# Mutating a minibinder against ribonuclease VapC

The target is the bacterial ribonuclease VapC.

Target sequence: MILLDTSVWINLFKRNTHFMLKEENLPVVVTCPIVIQEVLQGIKDDHTHSKIRTSMTSFPCLDVNIPLERFIQAAALYRLARKKGLTIRSSSDCLIAAIAIHHAVPVMHIDRDFDILSKISALEILKKF

Starting binder: GKPVTQQDAKNFLREVLRLLVEGKFDEAVELTEAFAERARRAGIPKAQVYGMLAIYLPIMLQQRDFTPEQKRLINNMIDYVVGRVKKENQ

Here is the predicted structure of the unmutated complex.
């Protein structure tokens, strides 16, 4: 299973992209609630929004109901990075990472926050397909 | 039913696109429904099969060049599988 972060989803829908999704990886894609929220909130066109919402919610979703423990773990990741002098730009990336670590699923990303998080935690990352 | 492998899903996605490029819309639908039923028997919800196409086909539209007729058929297929996801979730 591979958790695609928000940046990967957004990149996949751009016309000019250096990031190519291999067909062989579509069957192992999973989502989580934060990624779905971030992707959908960035779509202005109602028709496009409806199609993407329907499509993304057809994939397995990790932590459909996010327990409090995940938020606590996300806060711990943020605090650990800060103690090591590393800046996390997005608190939602810490929550995505906490979910991925808990389920032992690598995150596919193009965002530097996940590079930082992988250095200080059990987070596994995939930079390209 | 037999397991559905990652390679089976890859071959399915590519074959649907090939049929659409060749103008064979009804055959693409038939293949999709056959694969969705096979997946259901293997414990994979049909909605996930339709959802894979609903993501794959828009990506292919953005990354490859198609004729206007090919684009029209691919968009019709996207609408079809999105509709099928909605029906499976009712």
């Amino acid at each position: 299973m591979i958790l695609l972060d928000t940046s990967v989803w957004i990149n996949l829908f751009k016309r000019n992209t250096h990031f190519m999704l291999k067909e062989e990886n579509l069957p192992v894609v999973v989502t989580c609630p934060i990624v779905i929220q971030e992707v959908l909130q960035g779509i202005k066109d109602d028709h496009t929004h409806s199609k993407i919402r329907t499509s993304m919610t057809s994939f397995p979703c990790l932590d459909v109901n996010i327990p409090l423990e995940r938020f606590i773990q996300a806060a711990a990741l943020y605090r650990l990075a800060r103690k090591k002098g590393l800046t996390i730009r997005s608190s939602s990336d810490c929550l995505i990472a906490a979910i991925a670590i808990h389920h032992a699923v690598p995150v596919m990303h193009i965002d530097r926050d996940f590079d930082i998080l992988s250095k200080i935690s059990a987070l596994e990352i995939l930079k390209k397909f | 039913g037999k397991p559905v492998t990652q390679q089976d899903a890859k071959n399915f996605l590519r074959e649907v696109l090939r049929l659409l490029v060749e103008g064979k819309f009804d055959e693409a639908v038939e293949l999709t429904e056959a694969f969705a039923e096979r997946a259901r028997r293997a414990g994979i919800p049909k909605a996930q099969v339709y959802g894979m196409l609903a993501i794959y086909l828009p990506i292919m539209l953005q990354q490859r060049d198609f004729t206007p007729e090919q684009k029209r058929l691919i968009n019709n297929m996207i609408d079809y599988v999105v509709g099928r996801v909605k029906k499976e979730n009712q």

Every structure and outcome here is a computational prediction, with no experiment to back it up.

## Q48A+Y56F+Q63L

With Q48A+Y56F+Q63L, the binder is predicted to hold the target less firmly than the reference, meaning the best design so far, which for now is the starting one.

All three positions lie in the binder's helix 3. In the reference, Q48 rests against target P60, Y56 hydrogen-bonds to target E23 and also touches L26, and Q63 contacts target M20. The mutations shorten the first side chain, remove the hydroxyl from the second and make the third nonpolar. The variant has no reliably predicted binding position, so its contacts can't be read, and no single mutation can be blamed. None is kept.

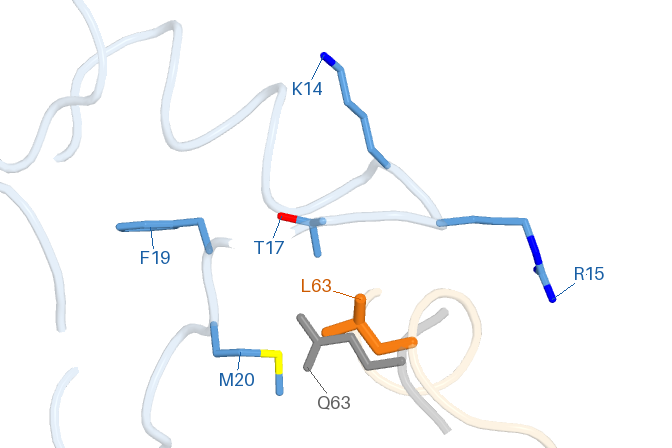
Q63L, overlaid on the earlier design's pose near target K14, R15, T17, F19 and M20, with the old side chain in gray, the new one in orange and target residues in blue. The close-ups each come from a single predicted structure, whose polar contacts are dashed; the discussion ignores those that don't recur across predictions.

## K10R

Carrying K10R, the binder has weaker predicted binding than the reference.

K10, in binder helix 1, lies against target E23 and E24 and forms a salt bridge with E24. Arginine keeps the positive charge, but it reaches farther and ends in a broad, flat group. The modelled complex becomes uncertain, so I can only infer that the fit here depends on shape as well as charge. K10 stays.

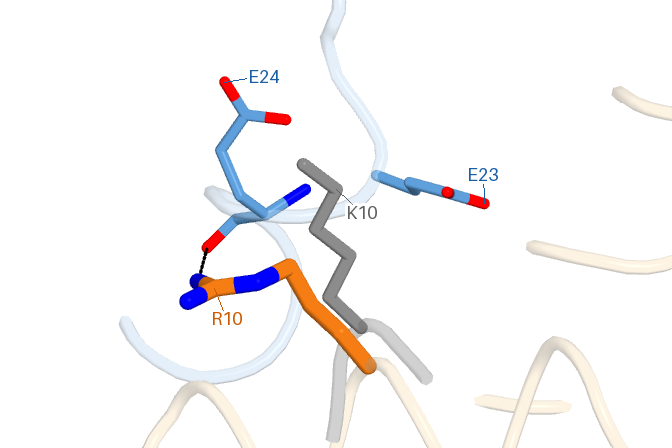
K10R beside target E23 and E24.

## R14I

Predicted affinity after R14I stands below that of the reference.

Binder R14 is one turn along helix 1 from K10, where it lies against target E23 and forms a salt bridge with it. Isoleucine is short, branched and uncharged, so it has nothing to offer a carboxylate. Losing that pairing is a plausible cause, although the variant's placement is too doubtful to confirm it. R14 stays.

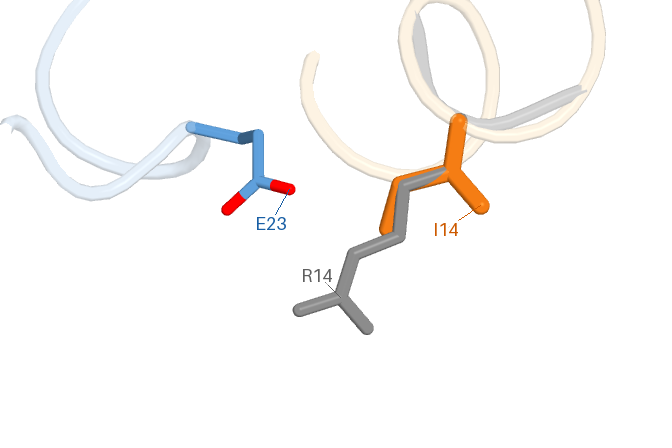
R14I, overlaid on the earlier design's pose, next to target E23.

## K10Q

With K10Q, the binder is expected to grip the target less firmly than the reference does.

Glutamine can hydrogen-bond, but it cannot replace the salt bridge from binder K10 to target E24, and no dependable binding arrangement emerges. Taken with K10R, this suggests that the site suits lysine's particular combination of positive charge and a slim, flexible chain. The lysine is retained.

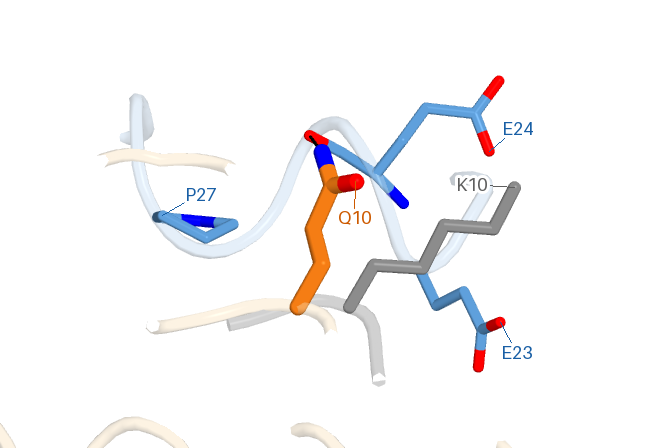
K10Q with target E23, E24 and P27.

## Q48E

Carrying Q48E, the binder is impaired in predicted binding relative to the reference.

Binder Q48 sits against P60, in a target loop. Glutamate is almost the same size as glutamine, so the main difference is a negative charge. That charge may be unwelcome here, perhaps because it is costly to shield from water, but the complex is too uncertain to identify a specific conflict. The mutation is dropped.

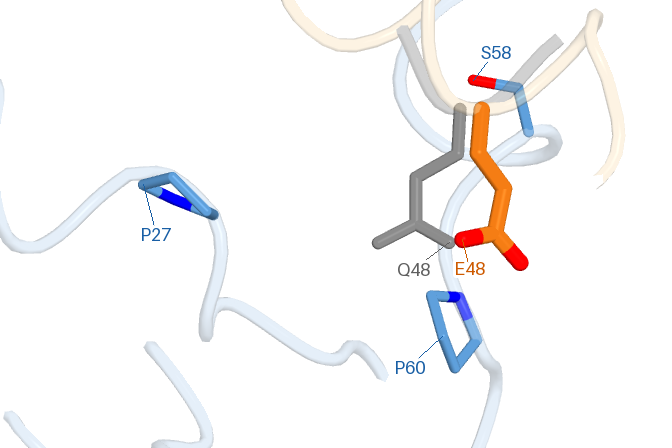
Q48E near target P27, S58 and P60.

## Q48R

Computed affinity after Q48R stands above that of the reference.

The binder's new arginine touches target P60, as the glutamine did. Farther along helix 3, binder I59 picks up a contact with target L21. Arginine's long chain can lie against a proline ring while its charged tip stays in water, which may help the helix settle. Given the glutamate result, charge could matter too, though no salt bridge appears at this position. Q48R is carried forward in the new reference.

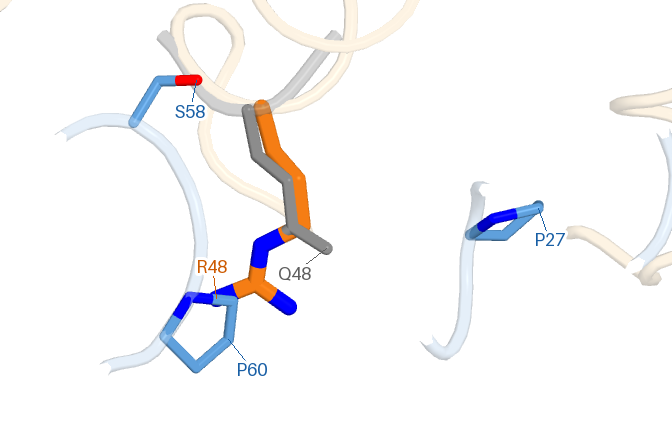
Q48R near target P27, S58 and P60.

## L13A+A47I+A54V

With L13A+A47I+A54V, the binder is predicted to hold the target far less firmly than the reference.

In the reference, L13 in binder helix 1 contacts target E23 and L26. In binder helix 3, A47 just grazes target S58 and A54 just grazes target S55. The variant strips nonpolar surface from helix 1 and adds branched bulk to helix 3, so it could open a gap in one place while crowding another. It has no trustworthy docked arrangement, and the three effects can't be separated. All are discarded.

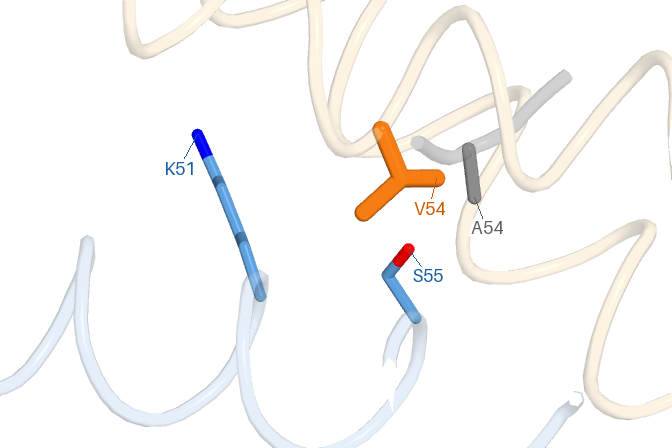
A54V beside target K51 and S55.

## L13W

Carrying L13W, the binder is severely impaired in predicted binding compared with the reference.

Tryptophan keeps binder position 13 hydrophobic, but puts a large, rigid double ring where leucine meets target E23 and L26. The prediction no longer settles on a clear complex. My inference is that space here is limited and the ring disturbs either the interface or the binder's own packing. L13 stays.

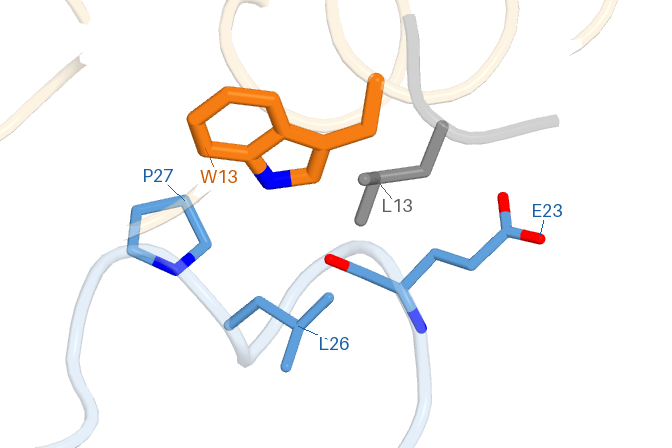
L13W with target E23, L26 and P27.

## Q6R

Predicted affinity after Q6R stands about level with that of the reference.

Q6, early in binder helix 1, hydrogen-bonds to the backbone of target E24 and touches E24 and V28. Arginine keeps the backbone bond and the V28 contact, and adds a hydrogen bond to target N25. However, it no longer rests against E24, and binder Y56 loses its contact with target L26. These changes may simply cancel, so an extra hydrogen bond is no guarantee of a gain. The reference is unchanged.

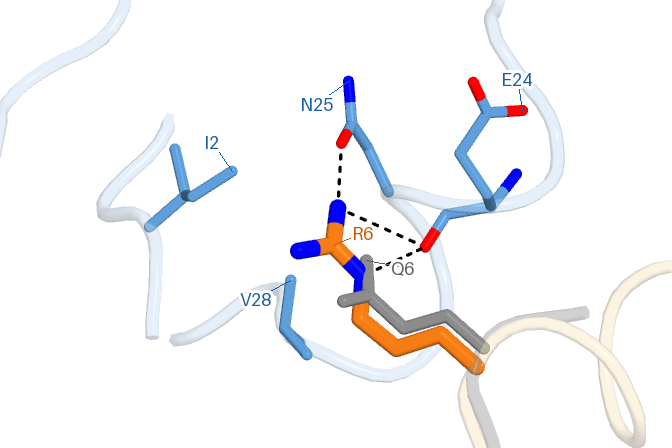
Q6R among target I2, E24, N25 and V28.

## Q6R+A9F+D26E

With Q6R+A9F+D26E, the binder is predicted to hold the target more firmly than the reference.

Binder R6 again bonds to target N25 and the E24 backbone, and touches V28. One turn along helix 1, F9 contacts target P27, as A9 did, but offers a whole aromatic ring in place of a methyl group. Binder position 26, in helix 2, has no consistent target contact as either aspartate or glutamate.

Aromatic rings pack well against proline, and Q6R alone made little difference, so A9F is a tempting explanation. It is never tried alone, though, and an indirect effect of D26E or cooperation with R6 remains possible. All three enter the reference.

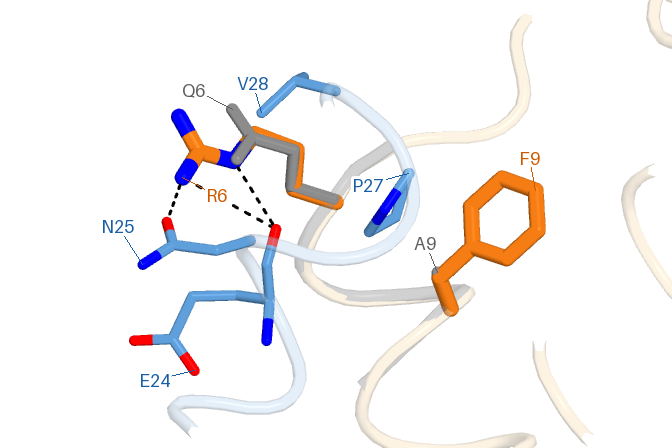
Q6R and A9F with target E24, N25, P27 and V28.

## Q63Y

Carrying Q63Y, the binder has far weaker predicted binding than the reference.

In the current reference, Q63 at the end of binder helix 3 touches target T17 and M20 and hydrogen-bonds to the backbone of F19, all in one target loop. Tyrosine is bulkier and stiffer, with its polar group in a different place. The variant can't be positioned with confidence. Both this and the earlier variant containing Q63L remove the amide, which is consistent with the loop preferring a flexible polar partner, though only Q63Y tests the position alone. Q63 stays.

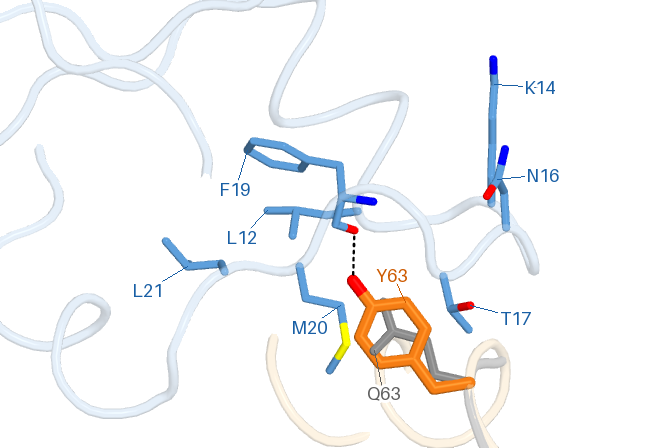
Q63Y near target L12, K14, N16, T17, F19, M20 and L21.

## G51N+V82N+K86Q

Computed affinity after G51N+V82N+K86Q falls far below that of the reference.

G51, in binder helix 3, lightly brushes target S55, S58 and F59. V82 and K86, in binder helix 4, both rest against target T54. The variant adds a side chain where glycine may allow a close approach, turns a nonpolar contact polar, and shortens and neutralizes the lysine. Any of these could contribute, and the modelled complex is too unreliable to say which. None is kept.

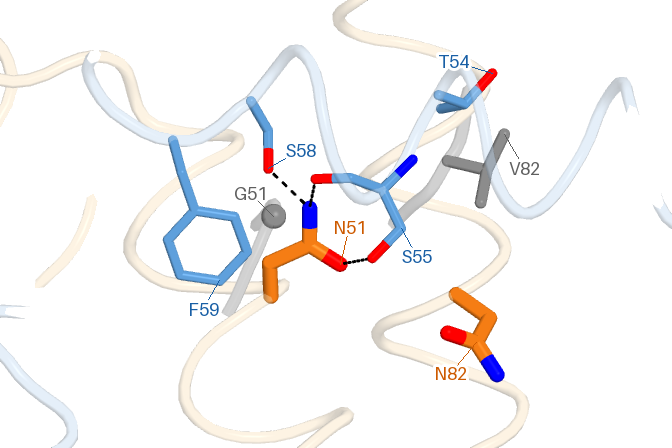
G51N and V82N with target T54, S55, S58 and F59.

## R48L

With R48L, the binder is expected to hold the target much less firmly than the reference.

Leucine might seem a natural partner for target P60, which binder R48 touches, yet the variant has no well-defined binding mode. At this position arginine is predicted to beat glutamine and leucine, while glutamate trails glutamine and alanine appears only in a weaker combination. That pattern suggests a preference for a long side chain with a positive tip, which hydrophobicity alone does not satisfy. R48 stays.

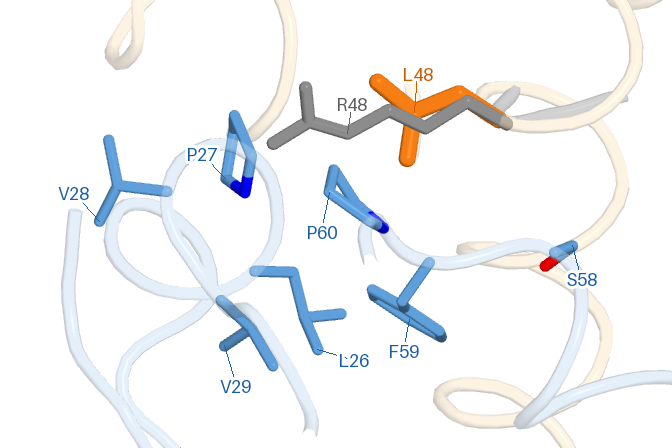
R48L, overlaid on the earlier design's pose, with target L26, P27, V28, V29, S58, F59 and P60.

## P58Y

Carrying P58Y, the binder is greatly improved in predicted binding over the reference.

Binder P58, within helix 3, touches only target F13. Tyrosine keeps that contact and extends to target T48 and I52, bridging two helical stretches of the target. Elsewhere, binder R6 gains a contact with target P27, and the backbone of binder A47 forms a hydrogen bond to target S58.

The ring probably covers a largely nonpolar patch that proline is too small to fill. Replacing proline also restores a backbone NH, which may make helix 3 more regular and could account for the distant changes. P58Y joins the reference.

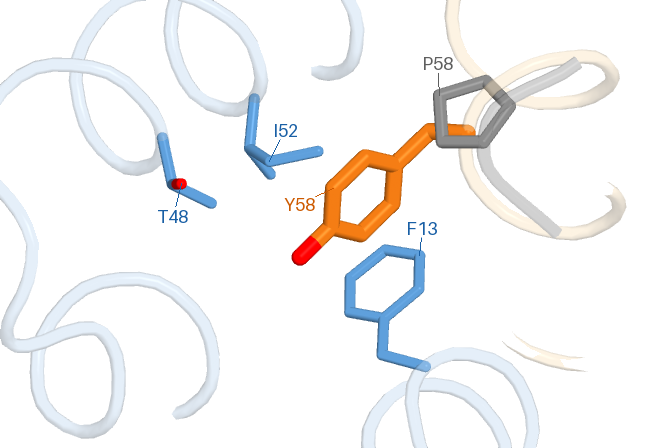
P58Y against target F13, T48 and I52.

## L61F

Predicted affinity after L61F is roughly level with that of the reference.

L61, late in binder helix 3, makes only glancing contact with target R15, and phenylalanine does the same. Meanwhile, binder K10 loses its contact with target E23. An aromatic ring can interact favorably with arginine, but this one seems too peripheral to do so. L61 is retained.

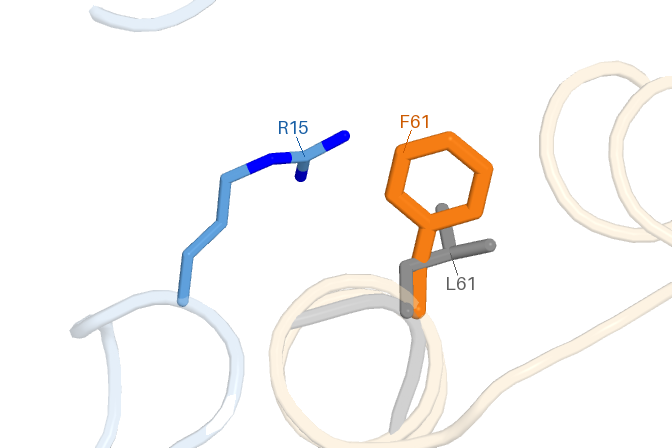
L61F near target R15.

## R64Q

With R64Q, the binder is predicted to hold the target about as firmly as the reference.

R64, in the binder loop after helix 3, forms a salt bridge with target E23. Glutamine gives that up and merely skims target R15. The bridge may be worth little because it comes from a loop, or because binder R14 and Y56 also attend to E23. The contrast with R14I suggests that salt bridges to the same target residue need not be equally valuable. With no gain, R64 stays.

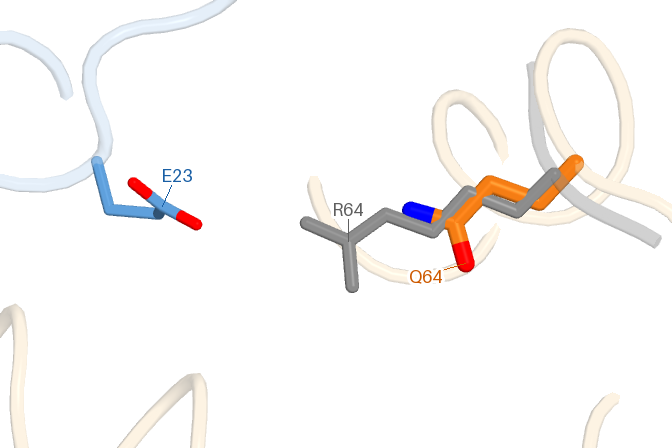
R64Q with target E23.

## L13V

Carrying L13V, the binder is essentially unchanged in predicted binding from the reference.

By now, binder L13 is only in faint contact with target E23 and L26, and valine sits against E23. Alongside L13W, this suggests that the position tolerates a modest aliphatic side chain better than a bulky ring, although the two were tried in different backgrounds. It also leaves open whether L13A mattered in the earlier triple mutant. L13 is kept.

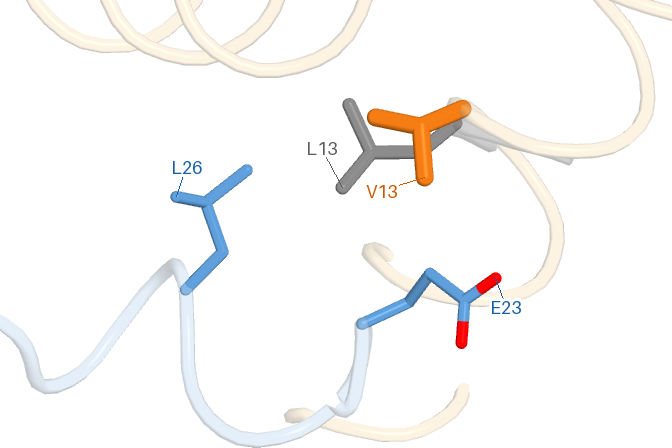
L13V beside target E23 and L26.

## The resulting design

The best design overall carries Q6R+A9F+D26E+Q48R+P58Y. Its interface is modelled with confidence, and its predicted binding is far stronger than that of the starting design.

Final sequence: GKPVTRQDFKNFLREVLRLLVEGKFEEAVELTEAFAERARRAGIPKARVYGMLAIYLYIMLQQRDFTPEQKRLINNMIDYVVGRVKKENQ

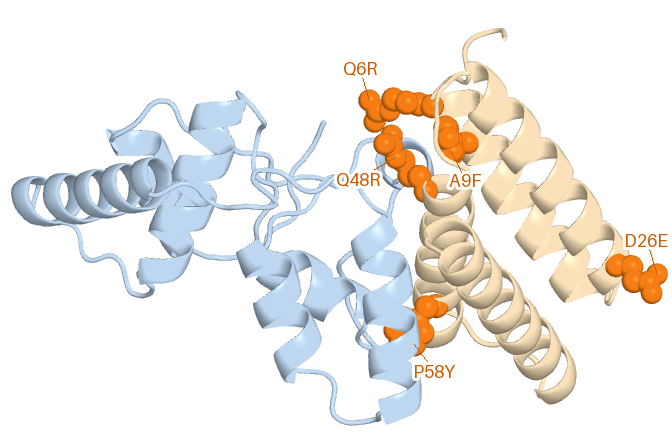
The whole final complex, with the target in pale blue, the binder in pale orange and the side chains that differ from the start as orange spheres.

## What this target wants from a binder

The predictions favor a binder whose helix 3 covers the target's nonpolar surface. The clearest gain comes from tyrosine at binder position 58, against target F13, T48 and I52. Binder M52, I55, Y56 and I59 together cover target W9, L12, F13, L26, P27 and F59, though none is tested alone. At the ends of this helix, the preferences are arginine at 48, beside target P60, and glutamine at 63, which in the final model bonds to the backbone of target L12.

On helix 1, the predictions favor lysine at 10 and arginine at 14, facing the acidic target pair E23 and E24. R6 and F9, near target P27, are supported only as a package with E26. Binder helix 4 adds a salt bridge from D79 to target K51, plus contacts from V82, V85 and K86 to target T54.

The changes to avoid in the binder are tryptophan at 13, tyrosine at 63, glutamate or leucine at 48, arginine or glutamine at 10, and isoleucine at 14. Enlarging A47, G51 or A54 deserves caution, though that evidence comes only from combined mutations. Binder positions 61 and 64 look more forgiving, and valine is tolerated at 13, but the changes tried there bring no predicted gain.